A nanobody against a plant HMA domain-containing protein

The starting design is a nanobody (VHH) that lies across the strands of an HMA domain-containing protein from flowering plants (Mesangiospermae) and reaches its proline-rich tail. Every structure and binding outcome here comes from prediction, and none from measurement.

Target sequence, possibly one domain of the protein: MDYRLYCMTLRMNIDCNGCYHKIRRALLQMQELESHLIDRKHGRVSVCGAFIPQDVAIKIRKRTNRRVEILEVREAAPPPPPPAAGGGGDGGAGHMA

Starting nanobody: QLQLVETGGGLVKPGGSLRLSCVVSGFTLSTAIMAWVRQAPGKELEWVSDIHQRTGRIYYADSVKGRFTISTDNAKNTLYLQMSSLKPEDTAVYYCARIEFDPFSITWYWGQGTQVTVSS

Modelled complex:
Amino acid sequence: MDYRLYCMTLRMNIDCNGCYHKIRRALLQMQELESHLIDRKHGRVSVCGAFIPQDVAIKIRKRTNRRVEILEVREAAPPPPPPAAGGGGDGGAGHMA
Amino acid sequence: QLQLVETGGGLVKPGGSLRLSCVVSGFTLSTAIMAWVRQAPGKELEWVSDIHQRTGRIYYADSVKGRFTISTDNAKNTLYLQMSSLKPEDTAVYYCARIEFDPFSITWYWGQGTQVTVSS
């Protein structure tokens, strides 16, 4: 399996409106990031997507000219599909948090 | 209610072609991230292809590049996988999946699967 999904949390200094908007703009331009949250109060950026964590951290640093520290990386593997119930039950959603 | 229903599997000879369909409901296909994932008997899940409708980005596993094509028809709420130059190694149950990304988690929605058998 060569396709890997990650969720990652970064520490960044987000102490001004200009800093926030610069970081937001950089994240929105990165297509490998499928979702993000900027927590200005705690100086954290959370992202999920299909990426190499270190490469994303480096790209954010280059685009924002700001120090980036990786706090946490979680690899997400897909859960197995539900097996068909003994007469073909229709599948519900499966998910992994 | 979210549903994903695969059809189009079957028995085909090596070198043949099939088109798999996945009819969806309960979400907006035109902005979704959709995937085809397969599982051969006794094997782990293998990610075949995905399409990021919002950005237009498409991915293929190396094992299927040049042979398989993922596409959508948003008006029909249908995801497709066109398979050509099929090999016995492509034998598997093929699942349609929707992948939903939150900032802290990833949620998967699965269809029931459709069997593809490539055999002489």

Numbering is sequential along each chain and follows no antibody scheme. In the binder's CDR3, Phe101, Pro103, Phe104 and Ile106 cover a surface that includes target Leu5, Leu37 and Cys48, while Trp108 meets the tail. From CDR2, His52 and Arg54 converge on target Glu34, and Asp50 reaches target Tyr3. Framework Leu45, Tyr95 and Trp110 gather around target Pro81. Each variant is made from the best design so far, called the reference, and compared with it.

1. The binder swaps R54Y and Y109R replace an arginine salt-bridged to target Glu34 and a tyrosine resting on target Ala93. The pair makes predicted binding much weaker, and the variant cannot be placed reliably on the target. Loss of the charge pair is a plausible cause, though either swap could be responsible.

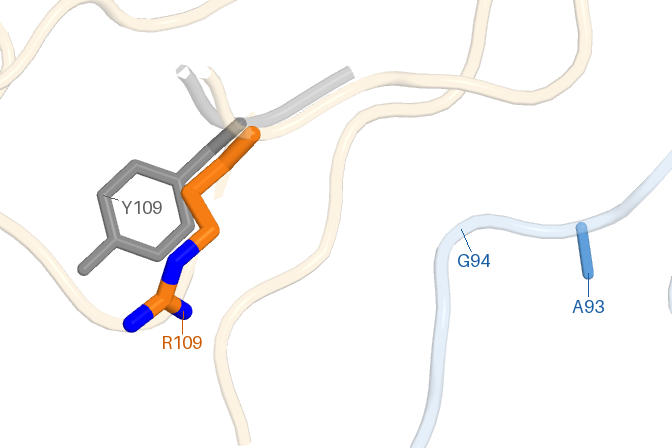
Y109R beside target Ala93 and Gly94, with the old side chain gray, the new one orange and target residues blue. Dashes in these pictures mark polar contacts in a single prediction; the text goes by what most predictions agree on, which may be fewer bonds.

2. P103N and I106K alter a proline lying against target His36 and Leu37, and an isoleucine touching target Leu5, Cys7, Cys48 and Ala76. If these swaps were made, binding would probably be compromised. The binder shifts, with Asn103 hydrogen-bonding to target Ser35. Lys106 gains a backbone bond to target Ala93 but keeps only Ala76 of its former partners. Polar side chains may be poor cover for this largely nonpolar surface.

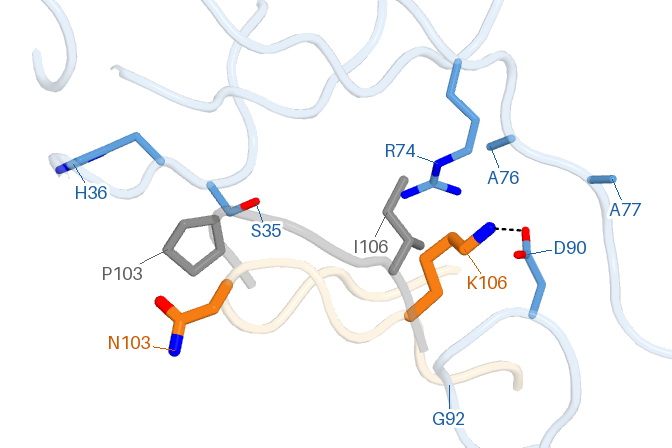
I106K and P103N with target Ser35, His36, Arg74 and Ala76.

3. P103G and F104I change the same proline and its neighbor, which contacts target Leu37 and Ser46 and bonds through its backbone to target Arg74. With both swaps, the modelled complex seems far more loosely bound. No dependable arrangement emerges. Glycine may loosen the loop just as it loses an aromatic contact surface.

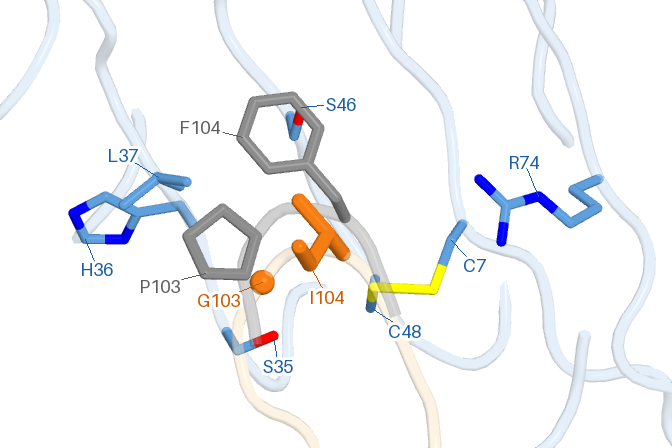
P103G and F104I with target His36, Leu37, Ser46 and Arg74.

4. R57S and F101P replace an arginine that grazes target Gln31 and a ring spanning target Leu5, Glu34, Cys48 and Gly49. With these in place, the target is predicted to be engaged far worse than by the reference. The binder moves, Ser57 has no lasting partner, and Pro101 touches only target Glu34. New contacts elsewhere apparently cannot make up for the missing ring.

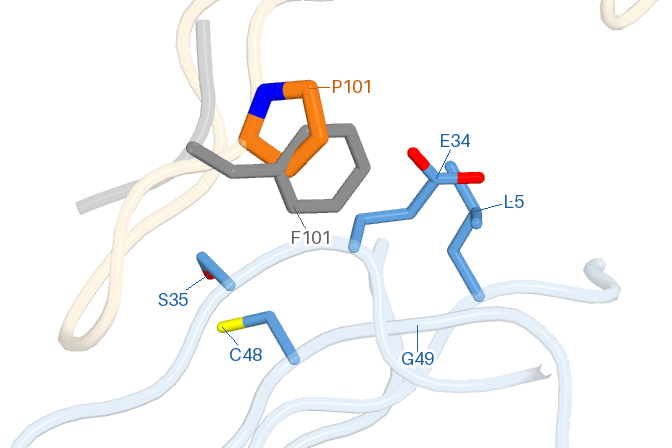
F101P with target Leu5, Glu34, Cys48 and Gly49.

5. P103Q and S105W exchange the proline over target His36 and Leu37, and a serine in faint contact with target Cys7, Cys48 and Met96. Together they make computed binding much weaker. The variant's position is uncertain, so the reason is conjecture: the loop may miss proline's restraint, or struggle to house the large indole.

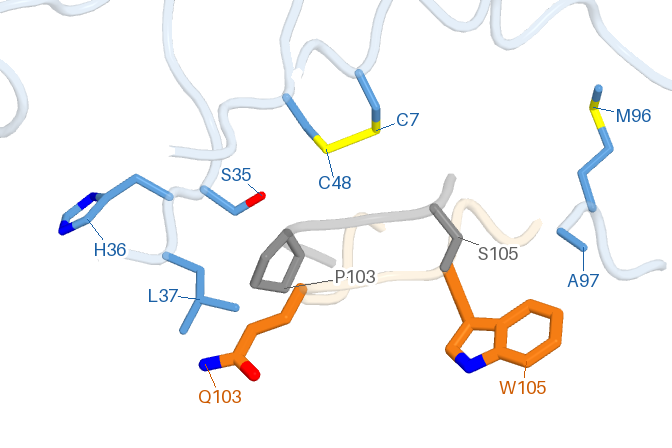
P103Q and S105W with target Cys7, His36, Leu37, Cys48 and Met96.

6. H52R and D102S replace a histidine hydrogen-bonded to target Glu34 and an aspartate whose backbone bonds to target Ser35. If they were made, binding would be expected to improve, and this variant becomes the reference. Arg52 forms a salt bridge with target Glu34, Ser102 keeps the backbone bond, and Arg57 gains a hydrogen bond to target Gln31. Adding a positive charge and removing a negative one could both help near the glutamate.

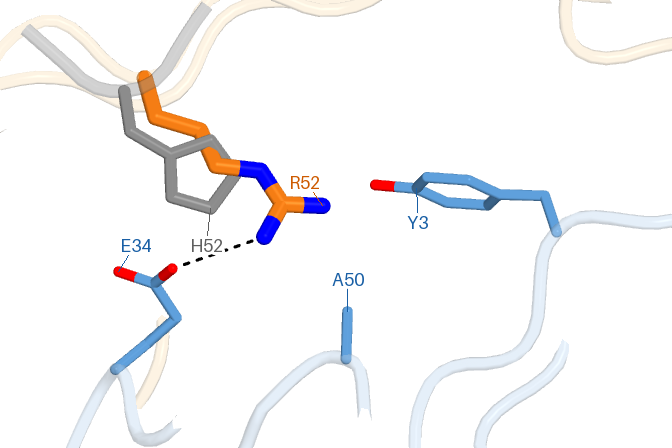
H52R with target Tyr3, Glu34 and Ala50.

7. P103Q is now paired with W108I, which replaces a tryptophan lying against target Leu5, Pro78 and Pro79. With these swaps, the predicted complex seems much more loosely bound. Gln103 bonds to the backbone of target His36 and still touches Leu37, but Ile108 reaches only target Pro78. The binder shifts, and Phe104 and Ile106 each give up some packing, suggesting that the whole loop sits less well.

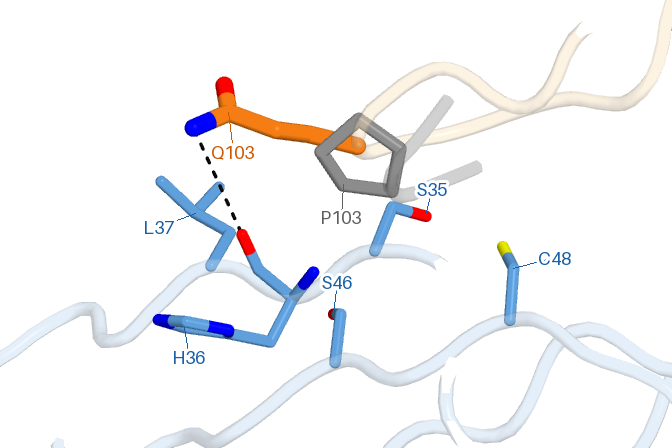
P103Q with target Ser35, His36 and Leu37.

8. R57H and W108V replace the arginine bonded to target Gln31 and the tryptophan linking target Leu5 to the tail prolines. With both in place, modelled engagement is far worse than for the reference. His57 only brushes target Gln31, and Val108 makes no persistent contact. A short, branched side chain probably cannot reach the surface that the ring covers.

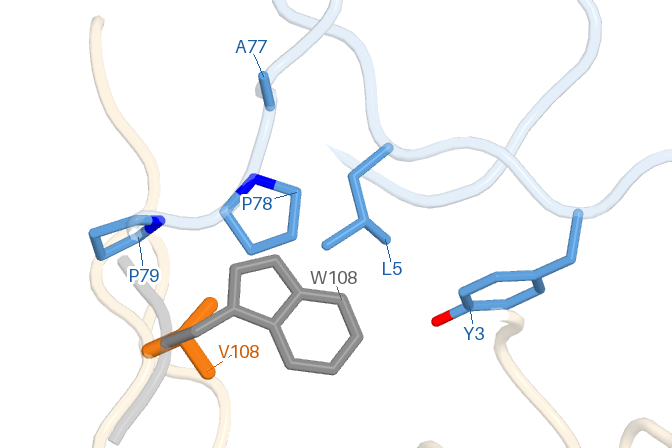
W108V with target Leu5, Ala77, Pro78 and Pro79.

9. F101G and S105D remove the ring over target Leu5 and Cys48 and put an acid where serine skims target Cys7, Cys48 and Arg74. They make predicted binding much weaker, leaving no trustworthy pose. Glycine would uncover a nonpolar patch, and aspartate may be costly to shield from water beside it.

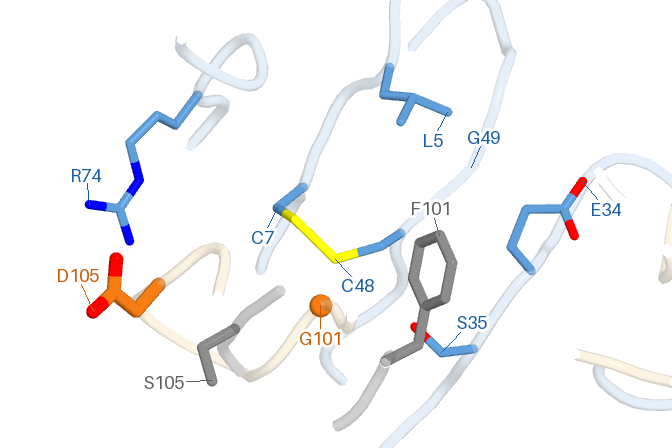
F101G and S105D with target Leu5, Cys7, Glu34, Cys48 and Arg74.

10. L29S and D50V change a CDR1 leucine with no regular target contact and an aspartate hydrogen-bonded to target Tyr3. Were they made, binding would be predicted to improve, and both are carried into the new reference. Ser29 stays out of contact, while Val50 rests against the tyrosine. Binder Tyr59 also packs there and Trp47 bonds to its backbone, although Arg57 loses its hold on target Gln31. Nonpolar surroundings may suit target Tyr3 better than a charged partner, but an indirect contribution from Ser29 remains possible.

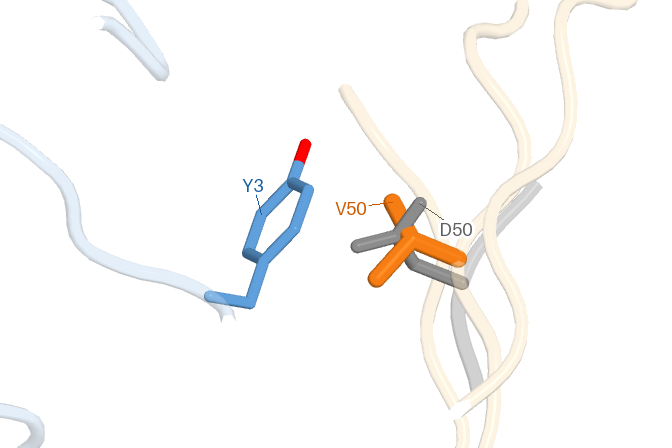
D50V beside target Tyr3.

11. R57S and S102W replace an arginine now at the fringe of target Gln31 and Glu32, and the serine whose backbone bonds to target Ser35. With them, the computed complex seems more loosely bound. Ser57 has no steady partner, and although Trp102 preserves the bond, neighboring Pro103 loses target His36. Bulk at 102 may disturb the adjacent packing, and the lost positive charge may also matter.

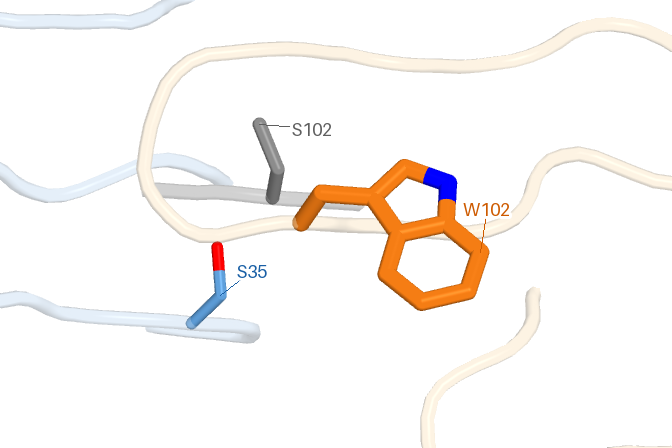
S102W beside target Ser35.

12. P103S and S105W alter the proline on target His36 and Leu37, and the serine near target Cys7, Cys48 and Arg74. With these in place, the target is expected to be engaged worse than by the reference. Ser103 retains only target Leu37, and Trp105 finds target His95. Phe104 loses its bond to target Arg74 and Ile106 leaves target Leu5, so the tail contact seems poor compensation for a looser fit on the strands.

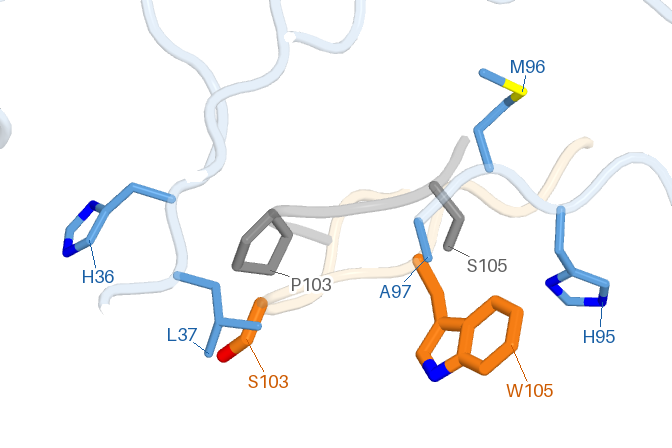
P103S and S105W with target His36, Leu37 and His95, the earlier binder overlaid on the variant's pose.

13. F101G and W108V take away the rings that share target Leu5, one extending to target Cys48 and the other to target Pro78 and Pro79. The swaps make modelled binding much weaker, and no reliable placement is found. CDR3 probably loses support on the strands and the tail at once.

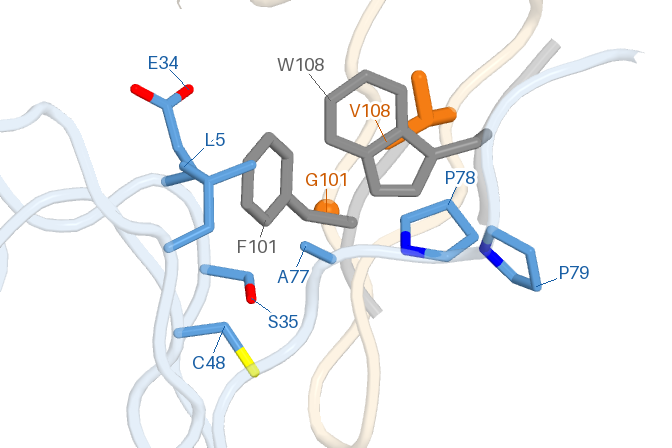
W108V and F101G with target Leu5, Glu34, Cys48, Pro78 and Pro79.

14. F101Y and S102Q add a hydroxyl to the ring over target Cys48 and Gly49 and lengthen the residue bonded to target Ser35. If they were made, binding would be expected to suffer greatly. Tyr101 keeps target Leu5, Glu34 and Cys48 but not Gly49, and the hydrogen bonds to target Ser35, Arg74 and Pro79 disappear. This part of the loop may have little room for extra polar bulk at either position.

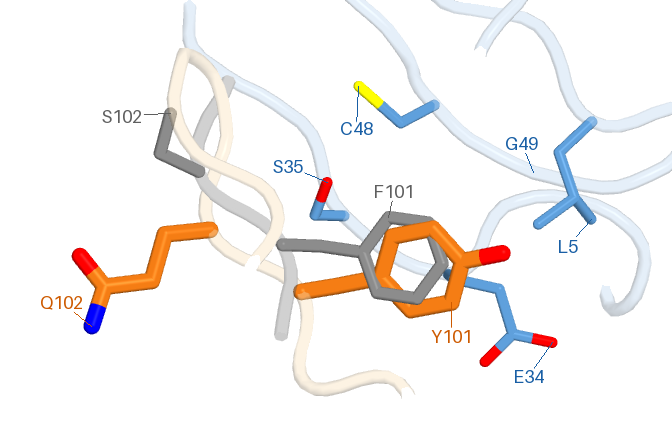
F101Y and S102Q with target Leu5, Glu34, Ser35, Cys48 and Gly49.

15. I106L and Y109W reshape the isoleucine among target Leu5, Cys7, Cys48 and Ala76 and enlarge the ring on target Ala93. With both, the predicted complex seems more loosely bound. Trp109 keeps its partner, but Leu106 loses the target cysteines and Trp108 loses target Leu5. Moving the branch point at 106 may change how the loop settles.

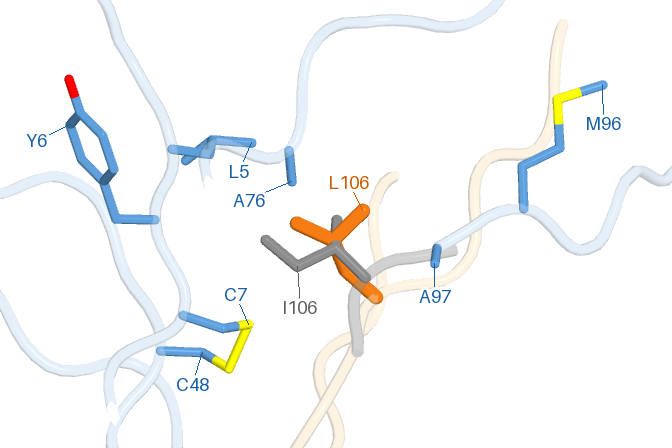
I106L with target Leu5, Cys7, Cys48 and Ala76.

16. V50I and P103R replace the valine on target Tyr3 and the proline on target His36 and Leu37. With these in place, computed engagement is far worse than for the reference. Ile50 still meets the tyrosine, and Arg103 keeps only target Leu37. So small a change in contacts hardly explains the size of the loss, which may reflect the absence of proline's backbone restraint.

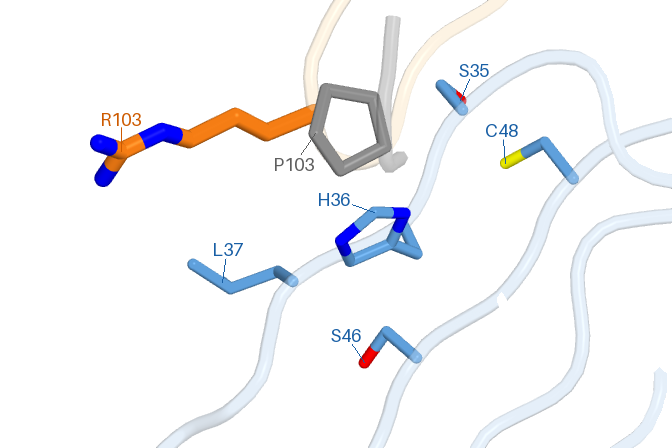
P103R with target Ser35, His36 and Leu37.

17. F104Y and T107D modify the ring on target Leu37 and Ser46, and a threonine lightly touching target Ala93, Gly94 and His95. They make predicted binding weaker. Tyr104 keeps the packing but loses the backbone bond to target Arg74, and Asp107 has no stable contact. The hydroxyl may nudge the loop, or the added charge may be unfavorable.

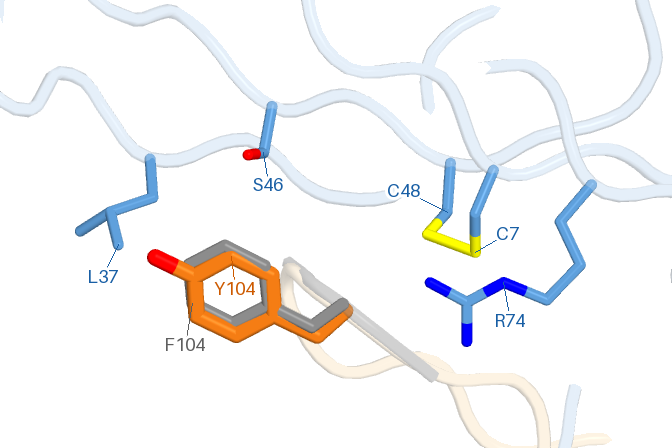
F104Y with target Leu37, Ser46 and Arg74.

18. I106V and W108Y shorten the isoleucine contacting target Leu5, Cys7, Cys48 and Ala76, and exchange the ring on target Leu5, Pro78 and Pro79. If they were made, binding would probably be improved according to the prediction, and both are kept. Val106 touches only target Ala76. Tyr108 hydrogen-bonds to that residue's backbone and lies along target Ala77, Pro78 and Pro79, while binder Tyr59 and Asp62 gain bonds to the backbone of target Met1. These gains may outweigh the packing surrendered on the strands.

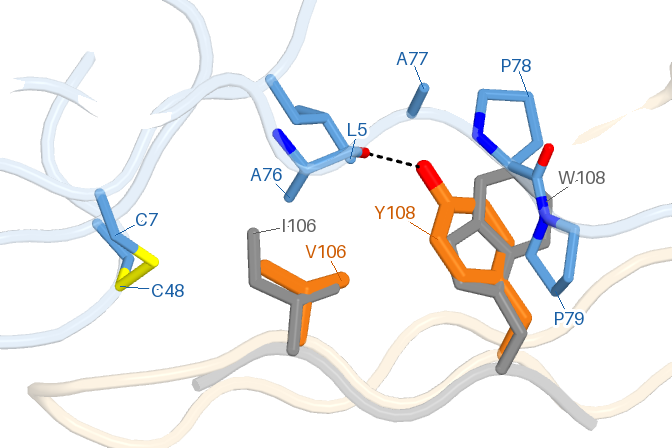
W108Y and I106V with target Leu5, Cys48, Ala76, Ala77, Pro78 and Pro79.

Variant 18 is the best design overall. It carries L29S, D50V, H52R, D102S, I106V and W108Y, and is predicted to bind far better than the start, with a confidently modelled interface.

Final nanobody: QLQLVETGGGLVKPGGSLRLSCVVSGFTSSTAIMAWVRQAPGKELEWVSVIRQRTGRIYYADSVKGRFTISTDNAKNTLYLQMSSLKPEDTAVYYCARIEFSPFSVTYYWGQGTQVTVSS

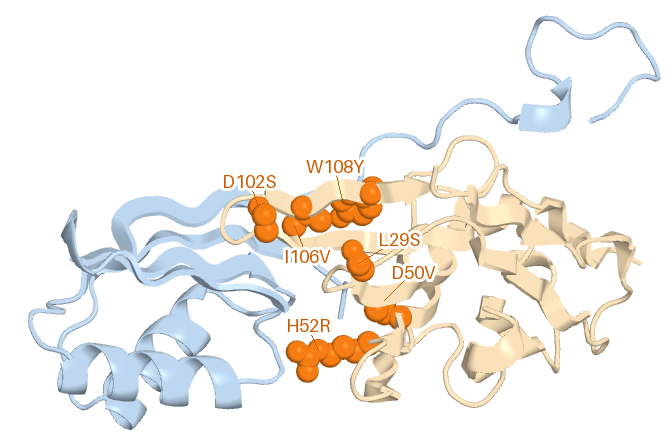
The final complex, with the target pale blue, the binder pale orange and the side chains that differ from the start as orange spheres.

Because all swaps come in pairs, the preferences of single positions are inferences. On the target's strands, the predictions favor keeping binder Phe101 over target Leu5 and Cys48, a rigid Pro103 against target His36 and Leu37, and Phe104 on target Leu37 and Ser46. They also favor a small, neutral residue at 102 that preserves the backbone bond to target Ser35, and a nonpolar, beta-branched one at 106.

Around that center, they favor aromatic rings against the target's tail prolines, supplied by binder Tyr108, Tyr95 and Trp110. In CDR2 they favor arginine at 52 opposite target Glu34, with Arg54 and Arg57 retained, and a compact valine at 50 against target Tyr3. They disfavor replacing binder Phe101, Pro103 or Phe104, even with tyrosine for phenylalanine, as well as bulk at 102 or 105, acids at 105 or 107, and aliphatic side chains at 108.